The target is the RNA-binding protein Hfq from Jannaschia sp.

Target sequence: MAENKQNLQDAFLNHVRKTKVPVTIFLINGVKLQGVITWFDNFCVLLRRDGQSQLVYKHAISTVMPAQPISLYDGEE

Starting antibody Fv, with heavy (HC) and light (LC) chains each numbered sequentially: VH: EVQLQQSGPELVKPGASVKISCKASGYTETFYKSNWVKQSPEKSLEWIGEMLIVTGVTTYNQNFKAKATLTVDQSSSTAYMQLKSLTSEDSAVYYCARTDIELSFMFFGPMDVWGTGTTVTVSS VL: DIQMTQSPASLSASVGATVTITCRTSENIGFFLAWYQQRQGKSPQLLVYAAKFLADGVPSRFSGSGSGTQYSLKINSLQSEDVARYYCQHSILPLSTFGGGTQLEIK

Computed backbone of the complex, before any changes:
């Protein structure tokens, strides 16, 4: 089950990165960040808004909320 | 094994308030997200709100903003829900539930551990 | 708000049968759907998350499927312990909504 959850997180992040769907990142302190995820690894996510990028560490993230629902087919939709 | 123990049943009069507790056990670390859910006598389920345990940040269902207040005592790993201005329509079983933090990153609301339930009966 | 329509409201089937419970949504909710089982007198338990993944300890005779606006929970080889009420749930923040539930009984 841990492998399924990790694989699903990677598929989700890859999907929003590839499709450039806007996201709202809710931080654990209640701060909200908005933009497009352009890159990620095991530890962090790169969020771009208005030509500027910021690095957000995953341990500070409560939730990544896409602007519209996500389908996790082969990612080609 | 993680368990969520809720406070016992409440029999209260209309207009009163009640505070329900939800204590986590089997943890060596702090809570993640706590949720509260109402189950009517007709068995319908309604999500009341969630609270991020680490910071106390809350999100409420609009229908419950005037009815419910969520709080946490982080030192005891105990979440609370206060219901105010009780009417007979508030008679229900109330559950607390934990959202798995790994799932909540991108999957909001899958509640992987549920509390034992607290029956609230409002009678005159 | 996203409307959740769960069908059927009640279902009776023999042990060993295959049953399907459906959940329809008023809007596309992607993979943000979960299924719960509640046995009489017990708290709900998570069966399926992200529309199709089984929670820990859930027998493989359960399966979830669907996407977009229509989702299904399928129970193969129905067992007597599967008598319960089943709920779907969407979880698109900041709001979560449950379906009306399906009561499953054994003939």
């Amino acid at each position: 089950m841990a492998e399924n959850k990790q694989n699903l997180q990677d598929a989700f992040l890859n999907h929003v990165r590839k499709t450039k769907v806007p996201v709202t990142i809710f931080l654990i302190n209640g701060v909200k960040l908005q933009g497009v995820i352009t890159w990620f690894d095991n530890f962090c996510v790169l969020l771009r808004r208005d030509g500027q990028s910021q690095l957000v560490y995953k341990h500070a993230i409560s939730t990544v909320m896409p602007a519209q629902p996500i389908s996790l087919y082969d990612g080609e939709e | 094994e993680v368990q969520l123990q809720q406070s016992g049943p409440e029999l209260v009069k209309p207009g009163a308030s009640v505070k329900i507790s939800c204590k986590a056990s089997g943890y060596t670390e702090t809570f993640y997200k706590s949720n509260w859910v109402k189950q009517s006598p007709e068995k319908s389920l309604e999500w009341i709100g969630e609270m991020l345990i680490v910071t106390g940040v809350t999100t409420y269902n609009q229908n419950f903003k005037a009815k419910a207040t969520l709080t946490v005592d982080q030192s005891s790993s105990t979440a609370y829900m206060q219901l105010k201005s009780l009417t007979s329509e508030d008679s229900a079983v109330y559950y607390c539930a934990r959202t798995d933090i790994e799932l909540s990153f991108m999957f909001f609301g899958p509640m992987d551990v549920w509390g034992t339930g607290t029956t609230v009966t409002v009678s005159s | 708000d996203i409307q959740m329509t769960q069908s059927p409201a009640s279902l009776s089937a023999s042990v060993g049968a295959t049953v399907t419970i459906t959940c329809r949504t008023s809007e596309n909710i992607g993979f943000f759907l979960a299924w719960y089982q509640q046995r009489q007198g017990k708290s709900p338990q998570l069966l399926v998350y992200a529309a199709k993944f089984l929670a820990d300890g859930v027998p493989s005779r359960f399966s979830g499927s669907g996407s977009g606006t229509q989702y299904s929970l399928k129970i193969n080889s129905l067992q007597s312990e599967d008598v319960a009420r089943y709920y779907c749930q969407h979880s698109i923040l900041p709001l979560s909504t449950f379906g009306g539930g399906t009561q499953l009984e054994i003939k």

All structures and outcomes here come from calculation, and none has been measured in an experiment.

## Variant 1

What happens when CDR-H3 takes the mutations HC D100W+L103A+F105Y?

Prediction: The calculation disfavors them and yields no reliable pose. In the parent sequence, HC D100 forms a salt bridge with target K5, HC L103 rests against the same lysine, and HC F105 nestles among target Q9, L13, K58, I61 and V64. Removing the charge, shortening the leucine or burying a hydroxyl could each be costly.

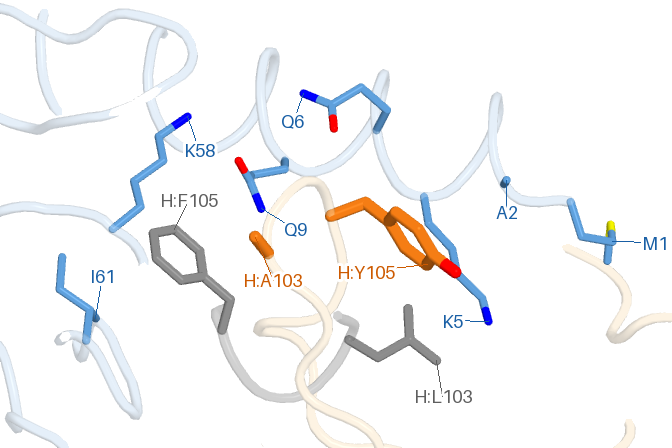
HC F105Y+L103A overlaid on the parent's pose near target K5, Q9, K58 and I61, with old side chains gray, new ones orange and target residues blue. Dashes in these pictures mark polar contacts in a single prediction; only those that persist from model to model count as bonds in the text.

## Variant 2

How does HC T55V+D100Y with LC G30R fare?

Prediction: Binding is expected to weaken, and the new contacts are uncertain. Valine lacks the hydroxyl with which HC T55 bonds to the backbone of target I28, and tyrosine cannot keep the salt bridge to target K5. Either loss may matter, as may a long arginine where LC G30 only grazes target P69 and I70.

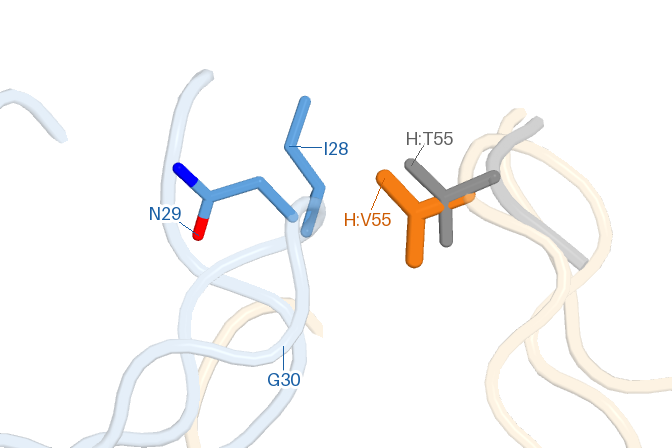
HC T55V overlaid on the parent's pose beside target I28, N29 and G30.

## Variant 3

What does LC G30Y+F31L do in CDR-L1?

Prediction: The pair is predicted to impair binding. In the parent sequence, LC F31 lies against target L8, F12, I70 and L72, a hydrophobic patch that leucine may fill less well. Without a dependable pose, crowding by the new tyrosine is also possible.

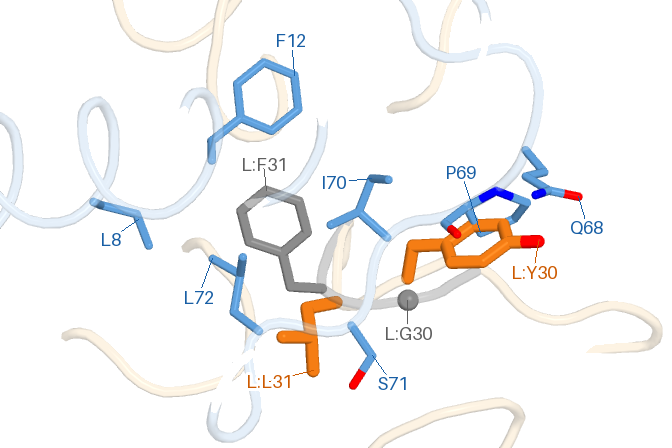
LC G30Y+F31L overlaid on the parent's pose near target L8, F12, P69, I70 and L72.

## Variant 4

And if the mutations are LC F31W+F32L+A50M?

Prediction: This variant is also disfavored, and its placement is unresolved. It enlarges the ring at LC 31, removes the LC F32 ring from target I70, and lengthens LC A50 beside target L8. The patch may need a particular shape as well as hydrophobicity.

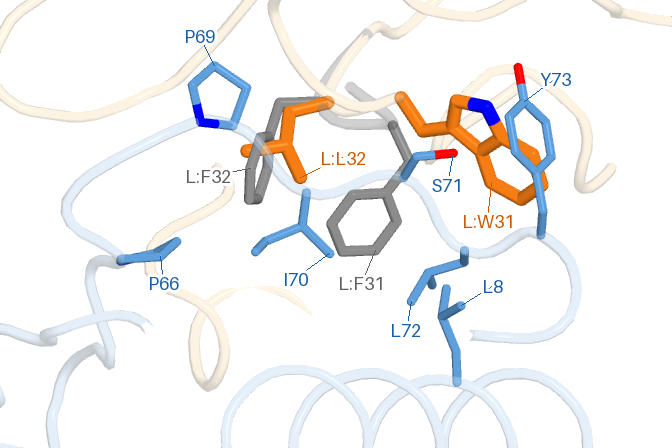
LC F31W+F32L overlaid on the parent's pose near target L8, P69, I70 and L72.

## Variant 5

What follows from HC L52I+T55S+I101L?

Prediction: Modelled binding improves, and this becomes the parent sequence. In CDR-H2, HC I52 meets target I28 as leucine does, while HC S55 gives up threonine's packing but keeps the hydrogen bond to that residue's backbone. HC 101 has no stable target contact before or after. Elsewhere, LC D56 leaves target M1 and LC L93 leaves target T63, so the contacts do not explain the gain.

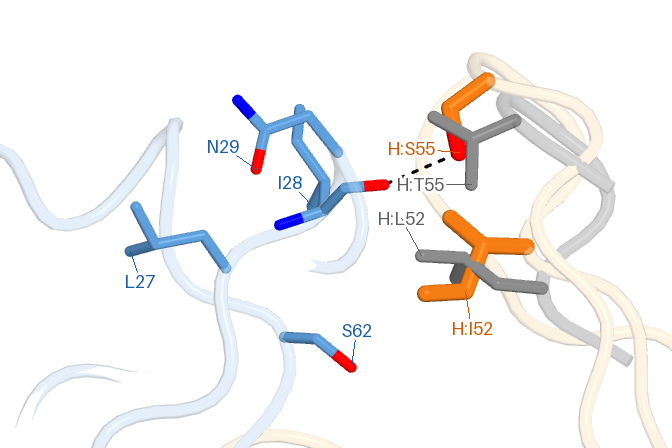
HC L52I+T55S with target L27, I28, N29 and S62.

## Variant 6

What comes of two methionines, HC F108M with LC F53M?

Prediction: Computed binding is about the same, so the parent sequence stays. HC 108 loses a marginal contact with target T63. LC 53 keeps target N4 but loses L8, while the LC A50 backbone gains a hydrogen bond to target Y73. These changes may offset one another.

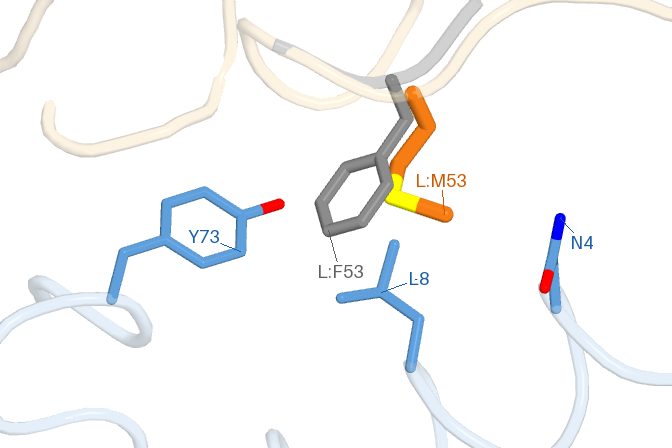
LC F53M with target N4, L8 and Y73.

## Variant 7

How do the larger side chains of LC G30Y+Y49W compare?

Prediction: The calculation is essentially indifferent, and neither is kept. LC Y30 lies against target P69 and I70, and framework residue LC 49 extends its reach from target K5 to M1, N4 and L8, although LC F31 loses target L72. More contact need not bring a gain. The tolerance of LC Y30 here suggests that LC F31L is the likelier problem in variant 3.

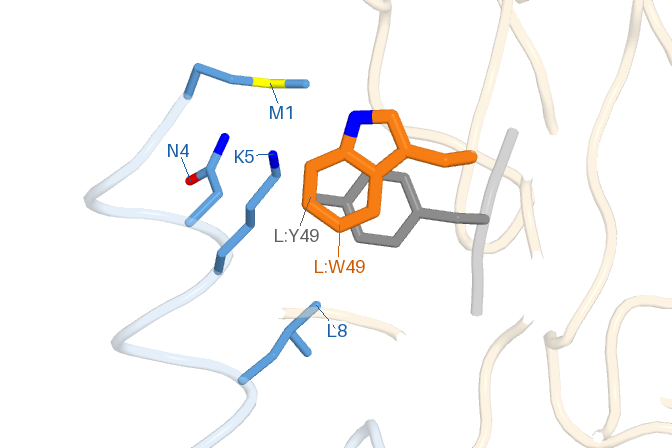
LC Y49W with target M1, N4, K5 and L8.

## Variant 8

What is the effect of LC I29V+I92W?

Prediction: The pair is predicted to improve binding greatly and enters the parent sequence. Neither isoleucine holds a steady contact, but LC W92 in CDR-L3 spreads across target M65, P66, A67, Q68 and P69, while LC V29 just brushes P69. HC F107, HC F108 and LC F32 also gain packing. Prolines suit a broad aromatic face, so tryptophan is the plausible contributor, though it is not tested alone.

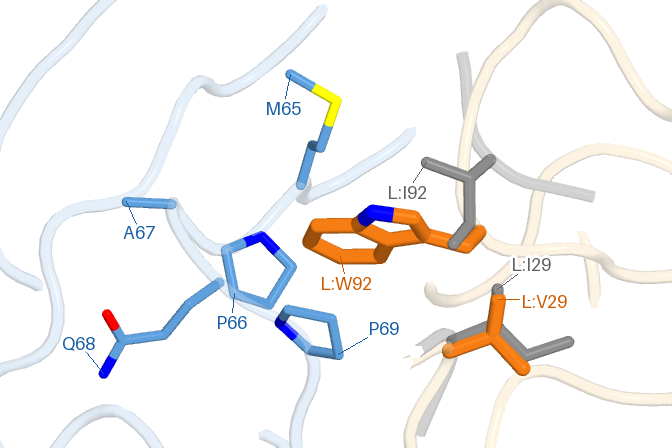
LC I29V+I92W with target M65 through P69.

## Variant 9

Where does HC D100N with LC V29I+A50V lead?

Prediction: It is strongly disfavored. Asparagine resembles aspartate in size but is neutral, and HC 100 loses both its salt bridge and its packing with target K5. LC 29 and LC 50 remain marginal contacts. The missing charge is a likely cause, though HC F107, LC F32 and LC Y49 lose packing too.

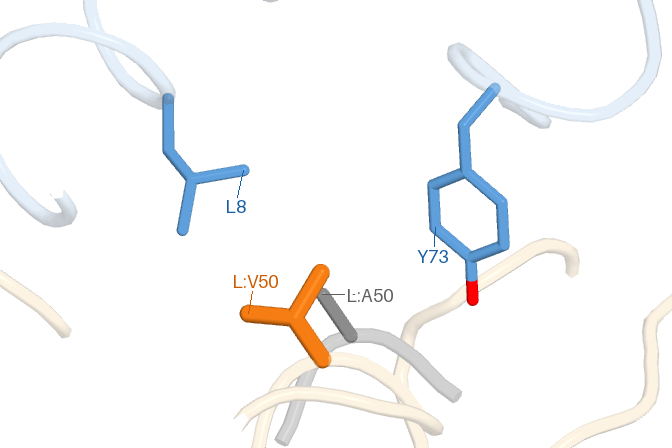
LC A50V with target L8 and Y73.

## Variant 10

What should we expect of HC S55V+M106F?

Prediction: Modelled binding falls sharply. HC V55 touches target I28 but cannot replace serine's hydrogen bond to its backbone. HC F106 meets the same target L8, Q9 and F12 as methionine. The lost bond may be responsible, or a rigid ring may fit this helix less well than a flexible chain.

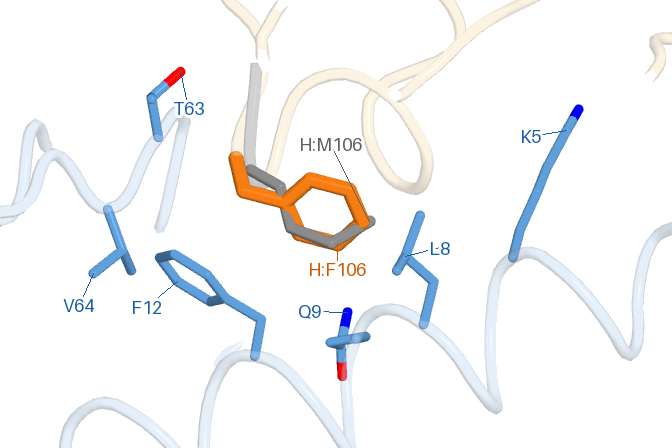
HC M106F with target L8, Q9 and F12.

## Variant 11

How does the calculation treat HC V54I+E102Q with LC Y49A?

Prediction: It disfavors them heavily. HC 54 still skims target I28, and HC 102 stays against target K5, now without a complementary charge. Alanine at LC 49 loses the tyrosine's packing with target K5 and L8, and LC W92 slips off target M65. Poorer support around the lysine plausibly explains the drop.

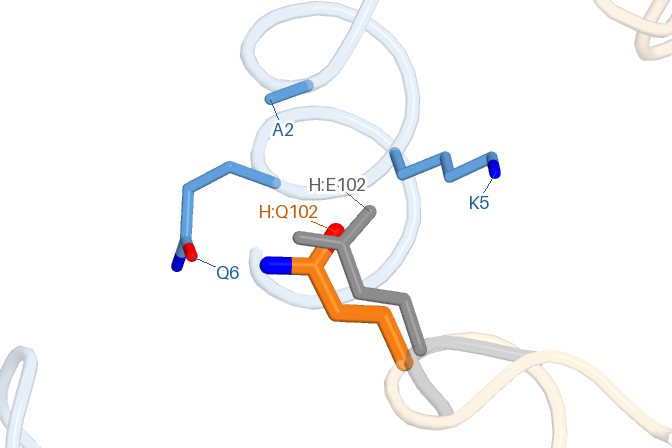
HC E102Q with target A2, K5 and Q6.

## Variant 12

What about HC M106Y+F108G with LC F32Y?

Prediction: The set is predicted to impair binding. HC 106 trades target L8 for L13, glycine erases the contacts of HC F108 with target F26, T63 and M65, and LC 32 keeps target P69 but loses P66 and I70. HC F105 also loses packing. A new salt bridge from HC E102 to target K5 and a hydrogen bond from HC S104 to target T63 apparently cannot compensate.

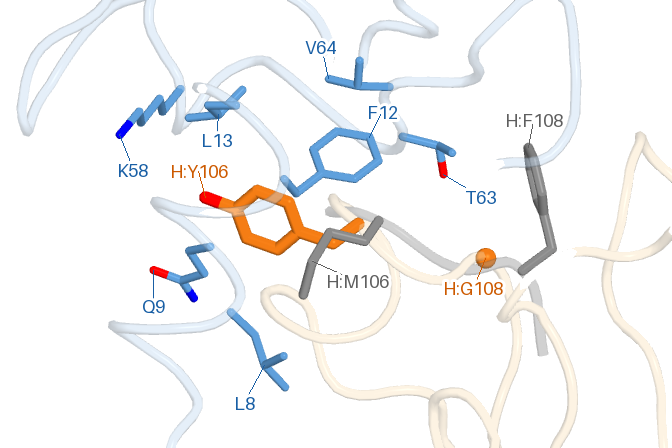
HC M106Y+F108G with target L8, F12, L13 and T63.

## Variant 13

What does LC S91T+L93N+L95P do in CDR-L3?

Prediction: The calculation favors it, making it the parent sequence. LC 91 and LC 95 have no lasting target contact in either form, LC 93 still only grazes target M65, and LC F32 loses target P66. The contacts offer no explanation, though proline might stiffen the loop carrying LC W92.

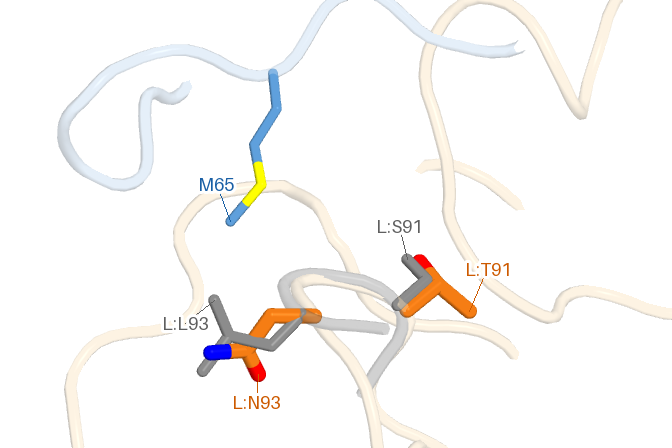
LC S91T+L93N with target M65.

## Variant 14

How does CDR-L2 respond to LC A50M+F53V?

Prediction: A large loss of binding is expected. LC M50 gains packing with target L8 and a backbone hydrogen bond to target Y73. However, LC 53, LC F31 and HC F107 all lose target L8, and HC K33 loses its bond to target S62. One methionine seems a poor substitute for several rings around that leucine.

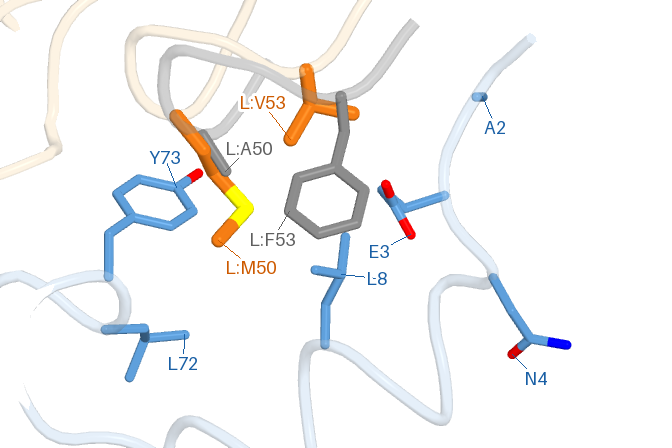
LC A50M+F53V with target N4, L8, L72 and Y73.

## Variant 15

What results from HC F31Y+S55K+V57L?

Prediction: Computed binding is much weaker. HC 31 loses its contact with target I28, HC K55 leans on that residue without serine's hydrogen bond, and HC 57 keeps target G30 but loses N29. This target loop may accommodate larger side chains poorly, though no mutation can be singled out.

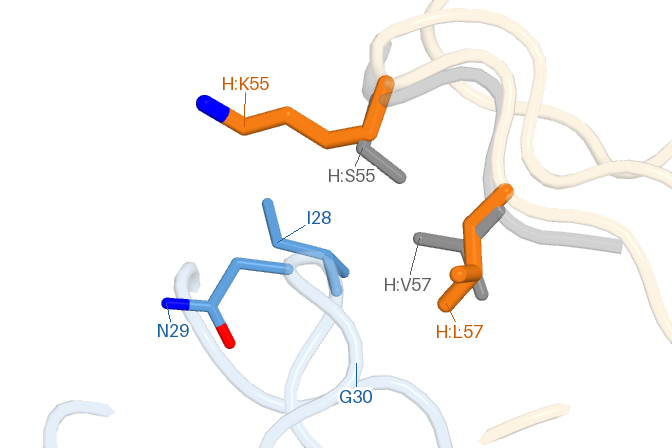
HC S55K+V57L with target I28, N29 and G30.

## Variant 16

What happens with LC F31Y+Y49H+F53K?

Prediction: The variant is strongly disfavored, with no trustworthy pose. All three original rings touch target L8, and LC F31 also lies along target I70 through Y73. More polar replacements probably suit this largely hydrophobic surface badly.

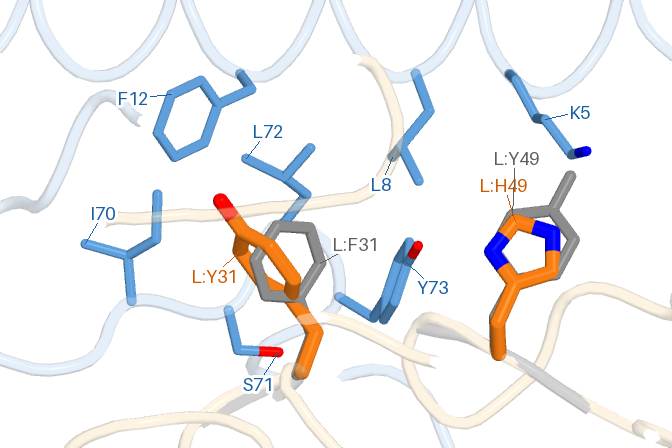
LC F31Y+Y49H overlaid on the parent's pose near target K5, L8, I70 and Y73.

## What the predictions favor

The best design is variant 13, predicted to bind far better than the start and with a confidently modelled interface. It carries HC L52I+T55S+I101L and LC I29V+S91T+I92W+L93N+L95P.

Final sequence: VH: EVQLQQSGPELVKPGASVKISCKASGYTETFYKSNWVKQSPEKSLEWIGEMIIVSGVTTYNQNFKAKATLTVDQSSSTAYMQLKSLTSEDSAVYYCARTDLELSFMFFGPMDVWGTGTTVTVSS VL: DIQMTQSPASLSASVGATVTITCRTSENVGFFLAWYQQRQGKSPQLLVYAAKFLADGVPSRFSGSGSGTQYSLKINSLQSEDVARYYCQHTWNPPSTFGGGTQLEIK

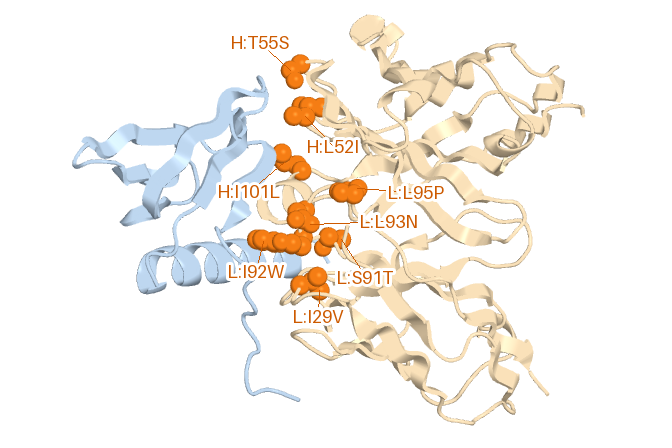
The final complex, with the target pale blue, the binder pale orange and side chains that differ from the start as orange spheres.

The predictions favor hydrophobic cover for the target helix around L8, Q9 and F12, supplied by HC F105, M106 and F107 and LC F31, Y49 and F53. They also favor a broad aromatic, LC W92, along target M65 through P69. Backbone hydrogen bonds from HC F105 to target V64 and from LC F31 to target I70 accompany this packing.

The preferred polar partners are an acid at HC 100 for target K5 and a small hydroxyl side chain at HC 55 for the backbone of target I28, with HC K33 and S104 bonding to target S62 and T63.

Because every variant combines mutations, these preferences are inferences. The calculations argue against neutralizing HC 100, removing the hydroxyl at HC 55, placing a ring at HC 106, replacing LC F31 or stripping the aromatic cover from target L8.